# Reading an interface, one swap at a time

A lone tryptophan, the only one in the whole target, sits in a loop beside a surface built mostly from helices. What should a binder place around it? The target is a phage tail assembly protein from Alphaproteobacteria, and the sequence shown may be just one domain of it.

Target sequence: MENAKNPAWLVENEDGSITVNYETRPPKIDGTDVKSLKMREPFVEDQLAADRASSNSAEAEITLISNLCEISPEAVRGLTMRQYSRLQTALSVFIG

The binder is a small helical protein of 93 residues.

Starting design: SQRERLERLLRNEYVRRALEVLRRMSEILGVSDAEYRFARLAFLAAALDAEDDEDSLRAQAGHNLGFFYFMYARRVDDETKEKVKRIMEEFLQ

Backbone model:
């Protein structure tokens, strides 16, 4: 997959994590507007744990993202598709 | 408006080709209709979130298709996985 310039809302941090910024229409999580979410670098065990939690690939995807961003699966399910797609992009940057 | 942007996006030739690739990958992988519709919505959301330039749109499409491949092709046999990977890579080149 070709490497492309990261979108302005995606910041690769020095510690190896990725911050996803929500400049407009921030997600509301547990009643609070969240202006950014930090995704930690996934380890092999993160993928394995997500697969053990669900055989359905969409549910495993939600579980993986929930764990890496340290928000509940319910919070992930509450995101708009545009808010969620930014997290998919962040994970894809780790995978390369 | 967002609806007008979506309509313009769906007329974009690159977007149409990317969506067809996603559809083919989904068929070969045997994902459910619900999973395919979810993935299609996620792709369109990513494309809407891209800036109004072709480089940004292509980058977002690449990320989304790569993500879909990573998450949905890991549980199928190696021959199927390689077939899907080839289809994706031929489009992204």
């Amino acid at each position: 997959m070709e490497n492309a310039k990261n979108p302005a809302w995606l910041v690769e941090n020095e510690d190896g994590s990725i911050t996803v910024n929500y400049e407009t229409r921030p997600p509301k999580i547990d009643g609070t507007d969240v202006k950014s979410l930090k995704m930690r670098e996934p380890f092999v065990e993160d993928q394995l744990a997500a697969d053990r939690a669900s055989s359905n690939s969409a549910e495993a995807e939600i579980t993986l993202i929930s764990n890496l961003c340290e928000i509940s699966p319910e919070a992930v399910r509450g995101l708009t598709m545009r808010q969620y797609s930014r997290l998919q992009t962040a994970l894809s940057v780790f995978i390369g | 408006s967002q609806r007008e942007r979506l309509e313009r996006l769906l007329r974009n030739e690159y977007v149409r080709r990317a969506l067809e690739v996603l559809r083919r990958m989904s068929e070969i992988l045997g994902v459910s209709d619900a999973e395919y519709r979810f993935a299609r919505l996620a792709f369109l959301a990513a494309a809407l979130d891209a800036e109004d330039d072709e480089d940004s749109l292509r980058a977002q499409a690449g990320h989304n298709l790569g993500f879909f491949y990573f998450m949905y092709a890991r549980r199928v046999d190696d021959e199927t996985k390689e077939k899907v990977k080839r289809i994706m890579e031929e489009f992204l080149q």

That tryptophan is the target's W9. Near it lie the loop residues A4, K5, N6 and P7, and beyond them the helices offer a mixed surface: greasy patches at M81, L91 and I95, positive charge at R82 and R86, negative charge at D51 and E61. The starting binder meets this surface mainly with its helices 3 and 4. Its D49 hydrogen-bonds to W9 and forms salt bridges with R82 and R86, while its F38 and F67 supply aromatic contact.

Nothing here was measured in a laboratory: the structures are computed, and each effect is called from a structure prediction model's own scoring of the interface. Each variant is compared with the incumbent, the best design so far, and replaces it only if it ranks higher.

## 1. A42L

Binder residue A42 sits on helix 3, facing the target's M81, S85 and Q88 with only slight contact. What does a larger greasy side chain do there?

The A42L variant is predicted to diminish binding by a large margin, so the starting design stays the incumbent. L42 does gain contact with M81, Y84 and S85. Elsewhere, though, D49 no longer packs against R86, M71 loses L64, and Y72 loses its hydrogen bond to E61. A plausible reading is that the added bulk costs more at this spot than its new contacts return.

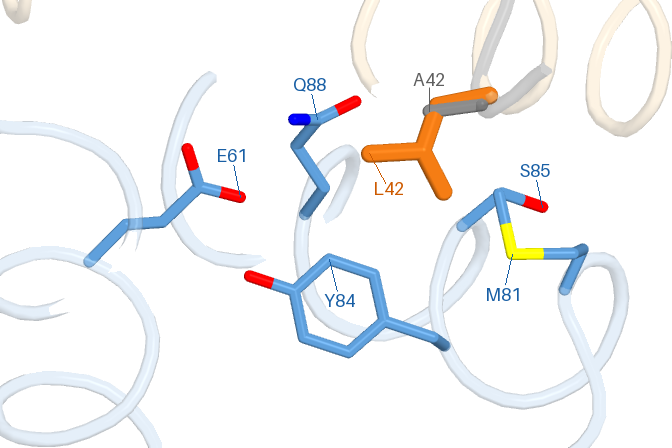
A42L beside the target's M81, Y84 and S85, with the old side chain in gray, the new one in orange and target residues in blue. Here and below, any dashes link polar atoms that lie close in one sampled model; only those that persist from model to model count as bonds in the text.

## 2. A45D and A46I

Two neighbors on helix 3 change together. A45 packs against the target's M81 and R82, and A46 only grazes S85. Can an acid at 45 and a bulkier greasy residue at 46 do better?

This pair is strongly disfavored by the calculation, and the incumbent is unchanged. Neither new side chain is placed reliably, so there are no new contacts to interpret. An acid might have been expected to suit R82, but it also brings charge up to the nonpolar M81, which may count against it. With both swaps made at once, the blame cannot be divided.

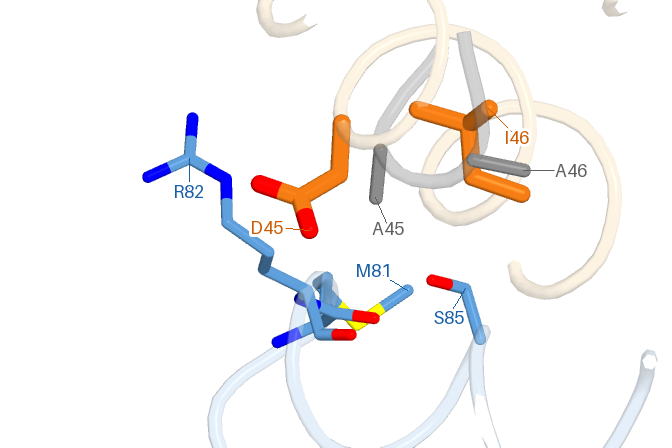
A45D and A46I near the target's M81, R82 and S85.

## 3. G62M and F67Q

On helix 4, G62 just reaches the target's M1, whereas F67 packs against E61, Q88 and L91. What if the glycine becomes methionine and the phenylalanine becomes glutamine?

The double variant ranks far lower than the incumbent, which is kept. The model does not settle on a trustworthy position for either new residue. Glutamine is polar and lacks an aromatic ring, so it is likely a poor replacement for F67 against L91. Still, G62M came along with it, and this variant cannot separate the two.

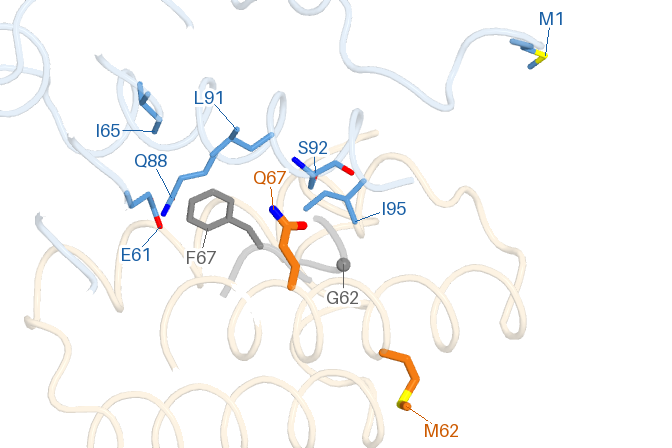
G62M and F67Q, with the target's M1, E61, Q88 and L91 among the residues drawn.

## 4. F70H and Y72F

F70 and Y72 lie near the end of helix 4. F70 packs on the target's Q47 and I95; Y72 packs on S57 and hydrogen-bonds to E61. Suppose one ring becomes more polar, as histidine, and the other loses its hydroxyl. What then?

The combination is predicted to be clearly deleterious, by a wide margin, and is not carried forward. H70 still packs on I95 and gains a hydrogen bond to Q47, while F72 keeps S57 but no longer bonds to E61. Farther off, E35 loses its hydrogen bond to the backbone of S57, which may be part of the cost. The contacts do not show which swap is responsible.

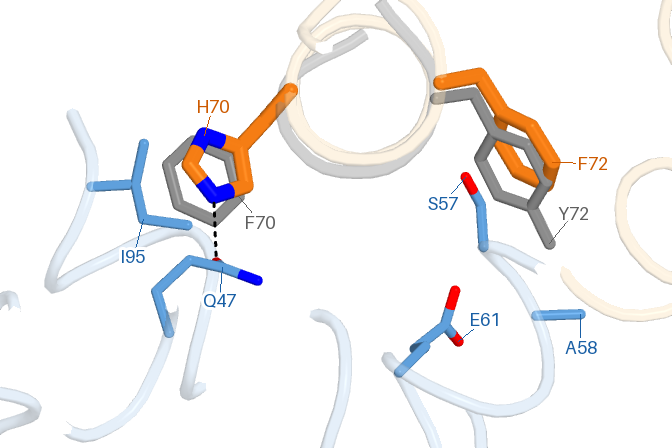
F70H and Y72F with the target's Q47, S57, E61 and I95.

## 5. D55E and M71W

D55, at the start of helix 4, has no steady contact with the target. M71, farther along the same helix, packs on E61 and L64. Would a longer acid at 55 and a large aromatic at 71 change the picture?

The pair is predicted to boost binding, and it becomes the new incumbent. E55 now forms a salt bridge with the target's K5, opposite charges meeting. W71 keeps E61 and L64 and adds Q47, S57 and A60, plus a hydrogen bond to the backbone of S57. H63 also gains contacts with K5 and S92, though Y72 gives up its bond to E61. The broad tryptophan probably helps by covering more surface, but how much each swap contributes is still open.

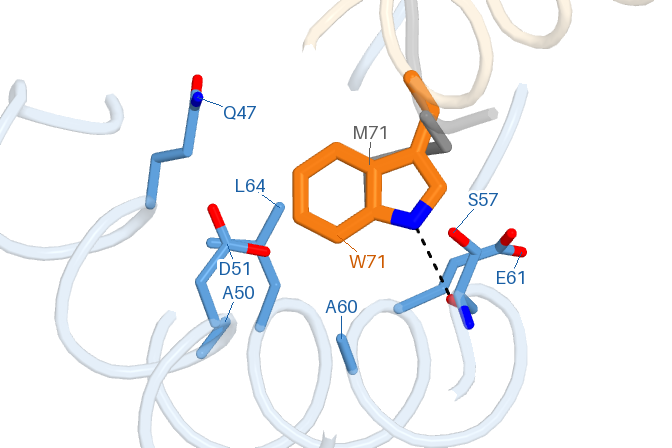
M71W with the target's Q47, S57, A60, E61 and L64.

## 6. F70E

F70 now packs on the target's I95 alone. Can a negatively charged side chain take its place?

F70E ranks lower than the incumbent and is set aside. E70 still touches I95, and F67 even gains contact with S92 and I95, while H63 loses its contacts with S92. A charged group against a greasy isoleucine is a likely source of the penalty.

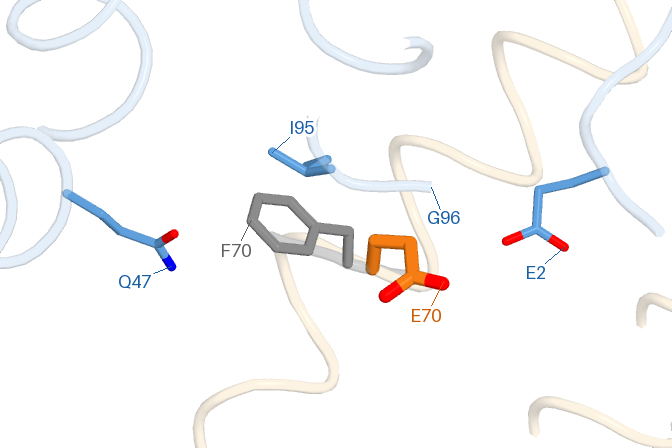
F70E near the target's Q47 and I95.

## 7. F67K

F67 returns, this time alone. It lies against the target's E61, Q88 and L91. Could a lysine, whose positive charge might appeal to E61, serve as well?

The calculation disfavors the variant heavily, and the incumbent holds. K67 has no reliable position in the model, so no pairing with E61 can be claimed. What is certain is that the aromatic ring is gone and a charge has arrived next to L91. That fits the earlier result with glutamine at this position, and here no second swap clouds the view.

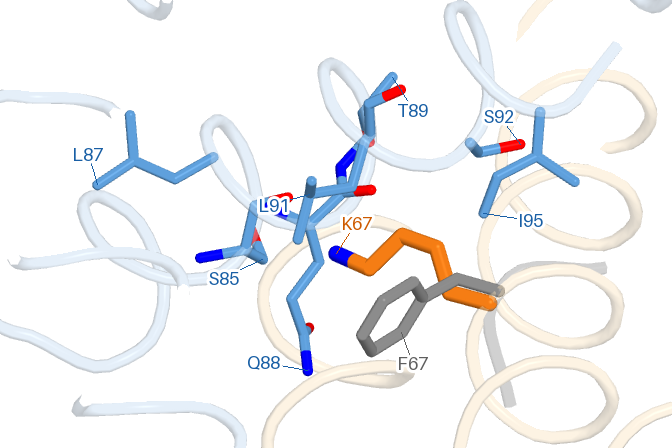
F67K laid onto the earlier design's pose, with the target's Q88, L91, S92 and I95 among the residues drawn.

## 8. G66A

G66, also on helix 4, comes only faintly near the target's M1. Does adding a single methyl group matter?

G66A is predicted to be neutral, so it is not adopted. A66 has no steady contact with the target. H63 loses its hydrogen bond to the backbone of K5, and its own backbone loses one to S92, yet the ranking hardly moves. The contacts alone would not have foretold so flat a result.

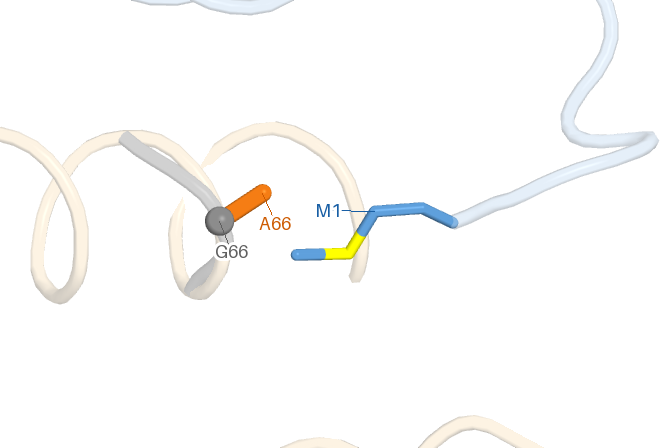
G66A with the target's M1.

## 9. H63R

In the incumbent, H63 on helix 4 is busy: it packs on the target's A4, T89 and S92 and hydrogen-bonds to S92 and to the backbone of K5. What happens when arginine, longer and positively charged, replaces it?

The swap is predicted to be beneficial, and H63R joins the incumbent. Surprisingly, R63 shows fewer contacts, keeping only the hydrogen bond to the backbone of K5, while F67 gains contact with S92. Since K5 carries positive charge too, simple charge pairing offers no explanation. The listed contacts do not account for the gain.

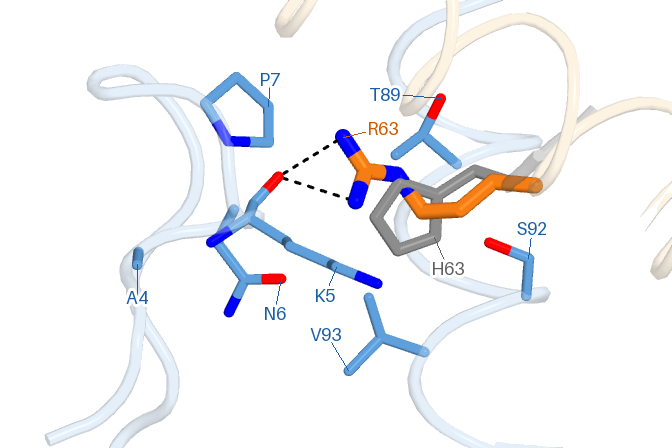
H63R with the target's A4, K5, T89 and S92.

## 10. W71M

W71 spreads over Q47, S57, A60, E61 and L64 of the target. Is that tryptophan needed, or would the original methionine do in the current background?

W71M is predicted to destabilize the complex, and the tryptophan stays. M71 keeps E61 and L64 but gives up Q47, S57 and A60, along with the hydrogen bond to the backbone of S57. Smaller and not aromatic, methionine probably covers too little. Because only position 71 changes, this variant supports a real share for tryptophan in the earlier gain; the share of D55E stays unknown.

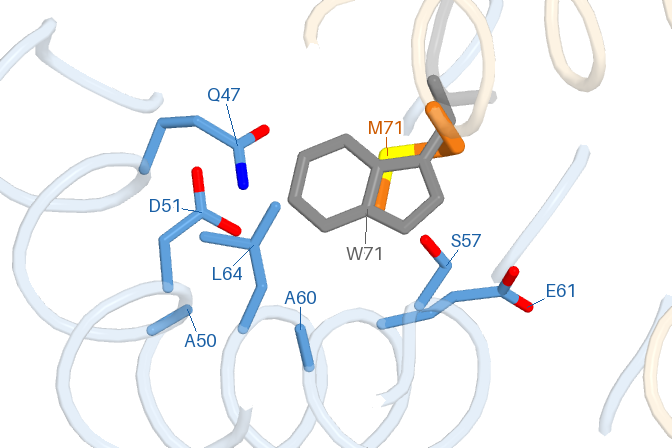
W71M with the target's Q47, S57, A60, E61 and L64.

## 11. F38I

F38 on helix 3 packs on the target's A58, M81 and Y84. Isoleucine is greasy too. Is greasy enough?

Apparently not: F38I ranks far lower, and the incumbent remains. I38 makes only faint contact with A58 and M81 and none with Y84. Losing the larger, aromatic side chain is the likeliest cause. D49 also stops packing on R86, and N64 loses its hydrogen bond to Q88.

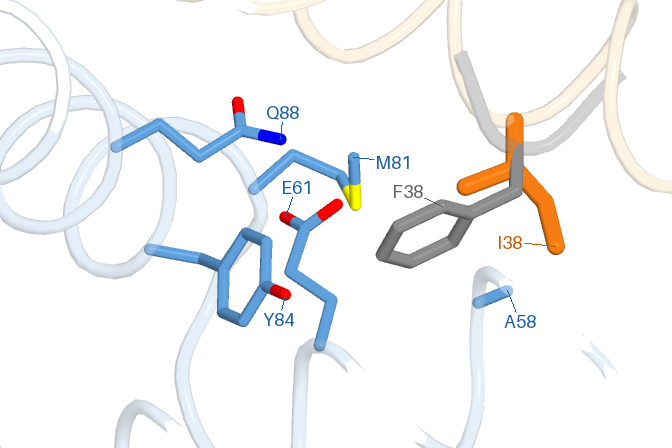
F38I with the target's A58, M81 and Y84.

## 12. E35L and Q60M

E35, on helix 3, packs on the target's N56 and hydrogen-bonds to the backbone of S57. Q60, on helix 4, lightly meets P7, W9 and T89. What if both polar residues become greasy?

Predicted binding drops sharply, and neither swap is kept. L35 shifts to packing on A58 and cannot make the hydrogen bond to S57, while M60 has no steady contact at all. The lost bond at 35 is a reasonable suspect, but the pairing leaves the matter unsettled.

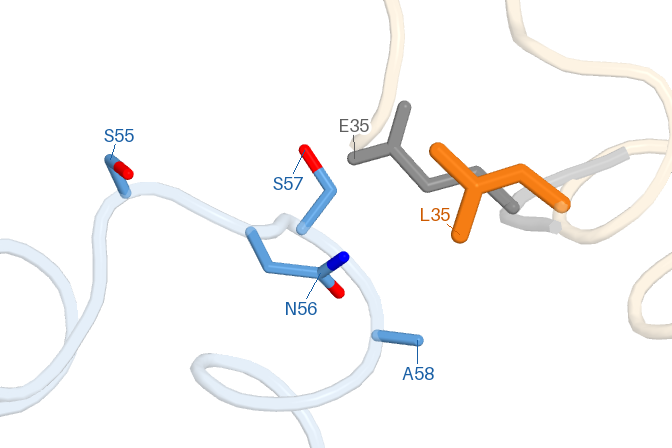
E35L with the target's N56, S57 and A58.

## 13. E35Q

Position 35 now changes alone. Glutamine is nearly the size of glutamate and can still hydrogen-bond, but it has no charge. Is that a safe exchange?

The variant is strongly disfavored by the calculation, so E35 stays. Q35 has no dependable placement, and the contacts with N56 and S57 can no longer be relied on. With size so similar, the missing negative charge is the natural suspect, although no salt bridge from E35 is seen in the incumbent.

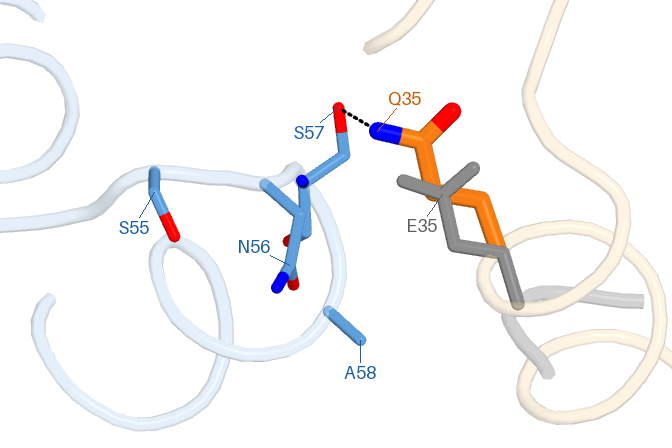
E35Q with the target's N56, S57 and A58.

## 14. Q2E and F70Y

Q2, on helix 1, scarcely meets the target's R82, and F70 packs on I95. Do an acid at 2 and an added hydroxyl at 70 pay off?

Together they are predicted to be neutral, and the incumbent is unchanged. The new contacts look attractive: E2 forms a salt bridge with R82, and Y70 hydrogen-bonds to Q47 while still packing on I95. Polar contacts at a surface often cost water contacts to make, which may be why these bring no net gain.

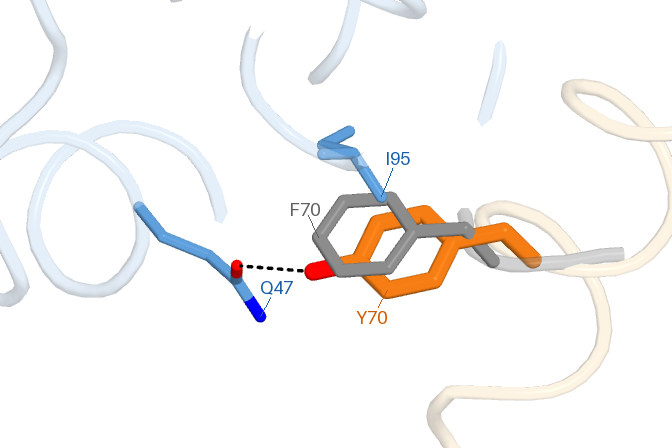
F70Y with the target's Q47 and I95.

## 15. E35T and F38Y

Two helix 3 positions change at once: E35, which bonds to S57, and F38, which packs on A58, M81 and Y84. How do a small, uncharged threonine and a tyrosine fare?

This variant ranks far below the incumbent and is dropped. Neither side chain has a believable position. Threonine lacks the charge of E35, as leucine and glutamine did, so the loss at 35 fits the earlier pattern. Whether tyrosine at 38 is harmful in itself cannot be told from this pair.

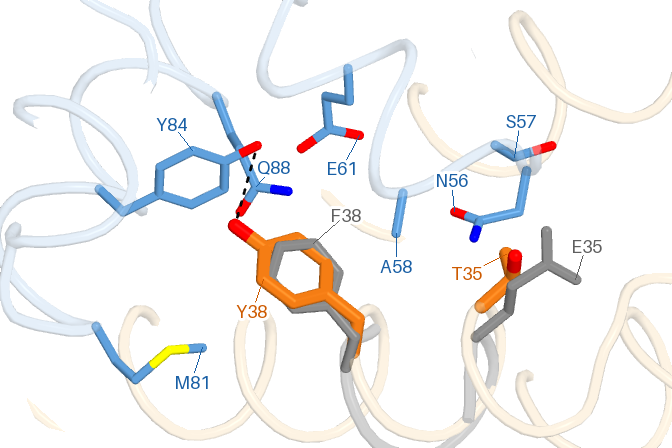
E35T and F38Y with the target's N56, S57, A58, M81 and Y84.

## 16. S56L

S56, near the start of helix 4, has no steady contact with the target, though the W9 loop is close by. What does leucine do here?

S56L is favored by the calculation and becomes the new incumbent. L56 packs on K5 and P7. Around it, E51 forms a salt bridge with R82, D53 forms one with K5, and E55 packs on K5. A greasy side chain meeting the nonpolar P7 is a sensible, if partial, explanation.

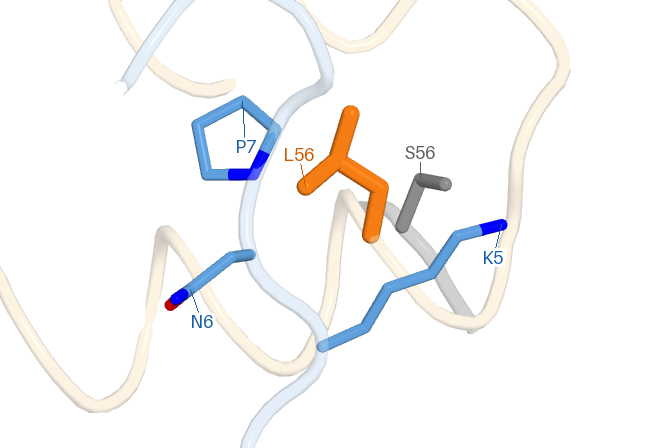
S56L with the target's K5, N6 and P7.

## 17. F70Y

Tyrosine at 70 is tried again, now by itself and in the updated incumbent. Does it show a benefit of its own?

Its predicted effect is again neutral, and F70 is retained. Y70 gains the hydrogen bond to Q47 and keeps I95, just as before. Since the ring stays and only a hydroxyl is added, a small net effect is unsurprising.

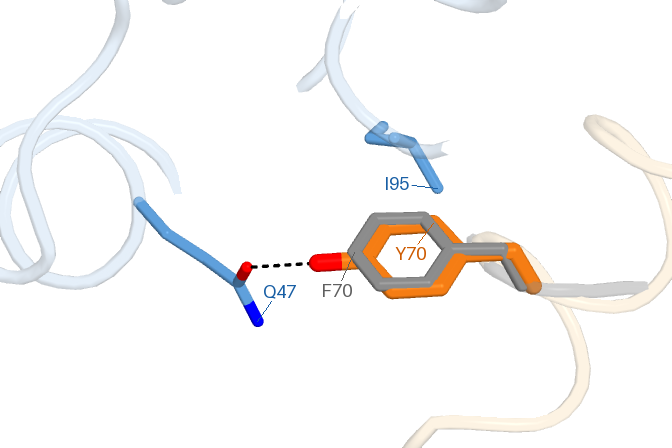
F70Y with the target's Q47 and I95.

## 18. Y69L

Y69 is on helix 4 but has no steady contact with the target. Does it matter if this aromatic becomes leucine?

The ranking barely shifts, and Y69L is not carried forward. L69 does not reach the target either, which fits the absence of an effect.

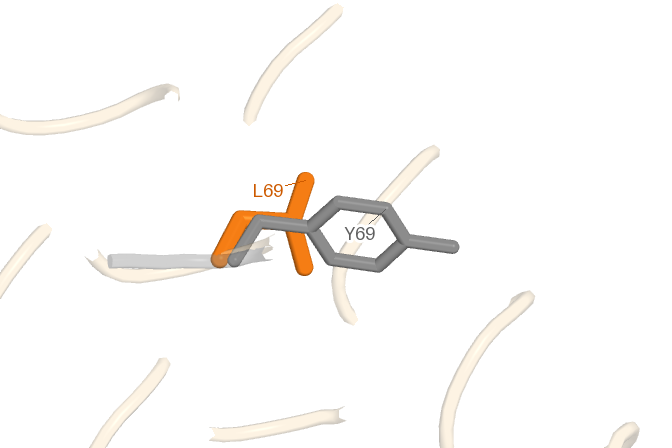
Y69L, with no target residue close enough to be drawn.

## The final design

The overall best is the S56L variant, which carries D55E, M71W, H63R and S56L. It is predicted to bind far better than the starting design, and its interface is modelled with confidence, though whether it truly binds is unknown.

Final design: SQRERLERLLRNEYVRRALEVLRRMSEILGVSDAEYRFARLAFLAAALDAEDDEELLRAQAGRNLGFFYFWYARRVDDETKEKVKRIMEEFLQ

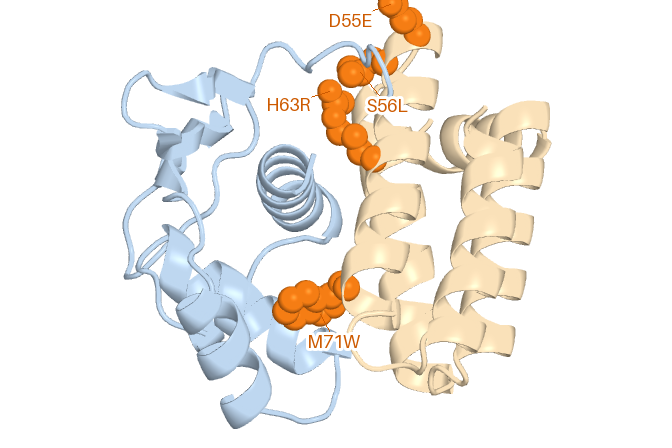
The whole final complex, target in pale blue and binder in pale orange, with the side chains that differ from the start as orange spheres.

## What this target wants from a binder

The predictions favor broad aromatic side chains at the greasy parts of the site. F67, against L91 and I95, tolerates neither lysine nor, it seems, glutamine. F38, against M81 and Y84, is not replaced by isoleucine. At 71, tryptophan outranks methionine as it reaches across Q47, S57, A60, E61 and L64. Position 70 is more forgiving: phenylalanine and tyrosine rank alike beside I95, glutamate ranks lower, and histidine was tried only in a losing pair.

Position 35 calls for glutamate, which bonds to the backbone of S57. Glutamine alone fails badly, and leucine and threonine fail in pairs. Near the W9 loop, leucine at 56 is favored against K5 and P7, and arginine at 63 is favored for reasons the contacts leave unclear. Glutamate at 55 suits K5 by charge, but its own effect was never isolated. D49, paired with W9, R82 and R86, looks well matched, though no swap tested it.

What to avoid is extra bulk at 42, and probably a charge placed against L91 or I95. Caution also applies at 45 and 46, where only a joint change was tried. Finally, a new contact is no guarantee: by these predictions, added hydrogen bonds or salt bridges can leave the ranking where it was.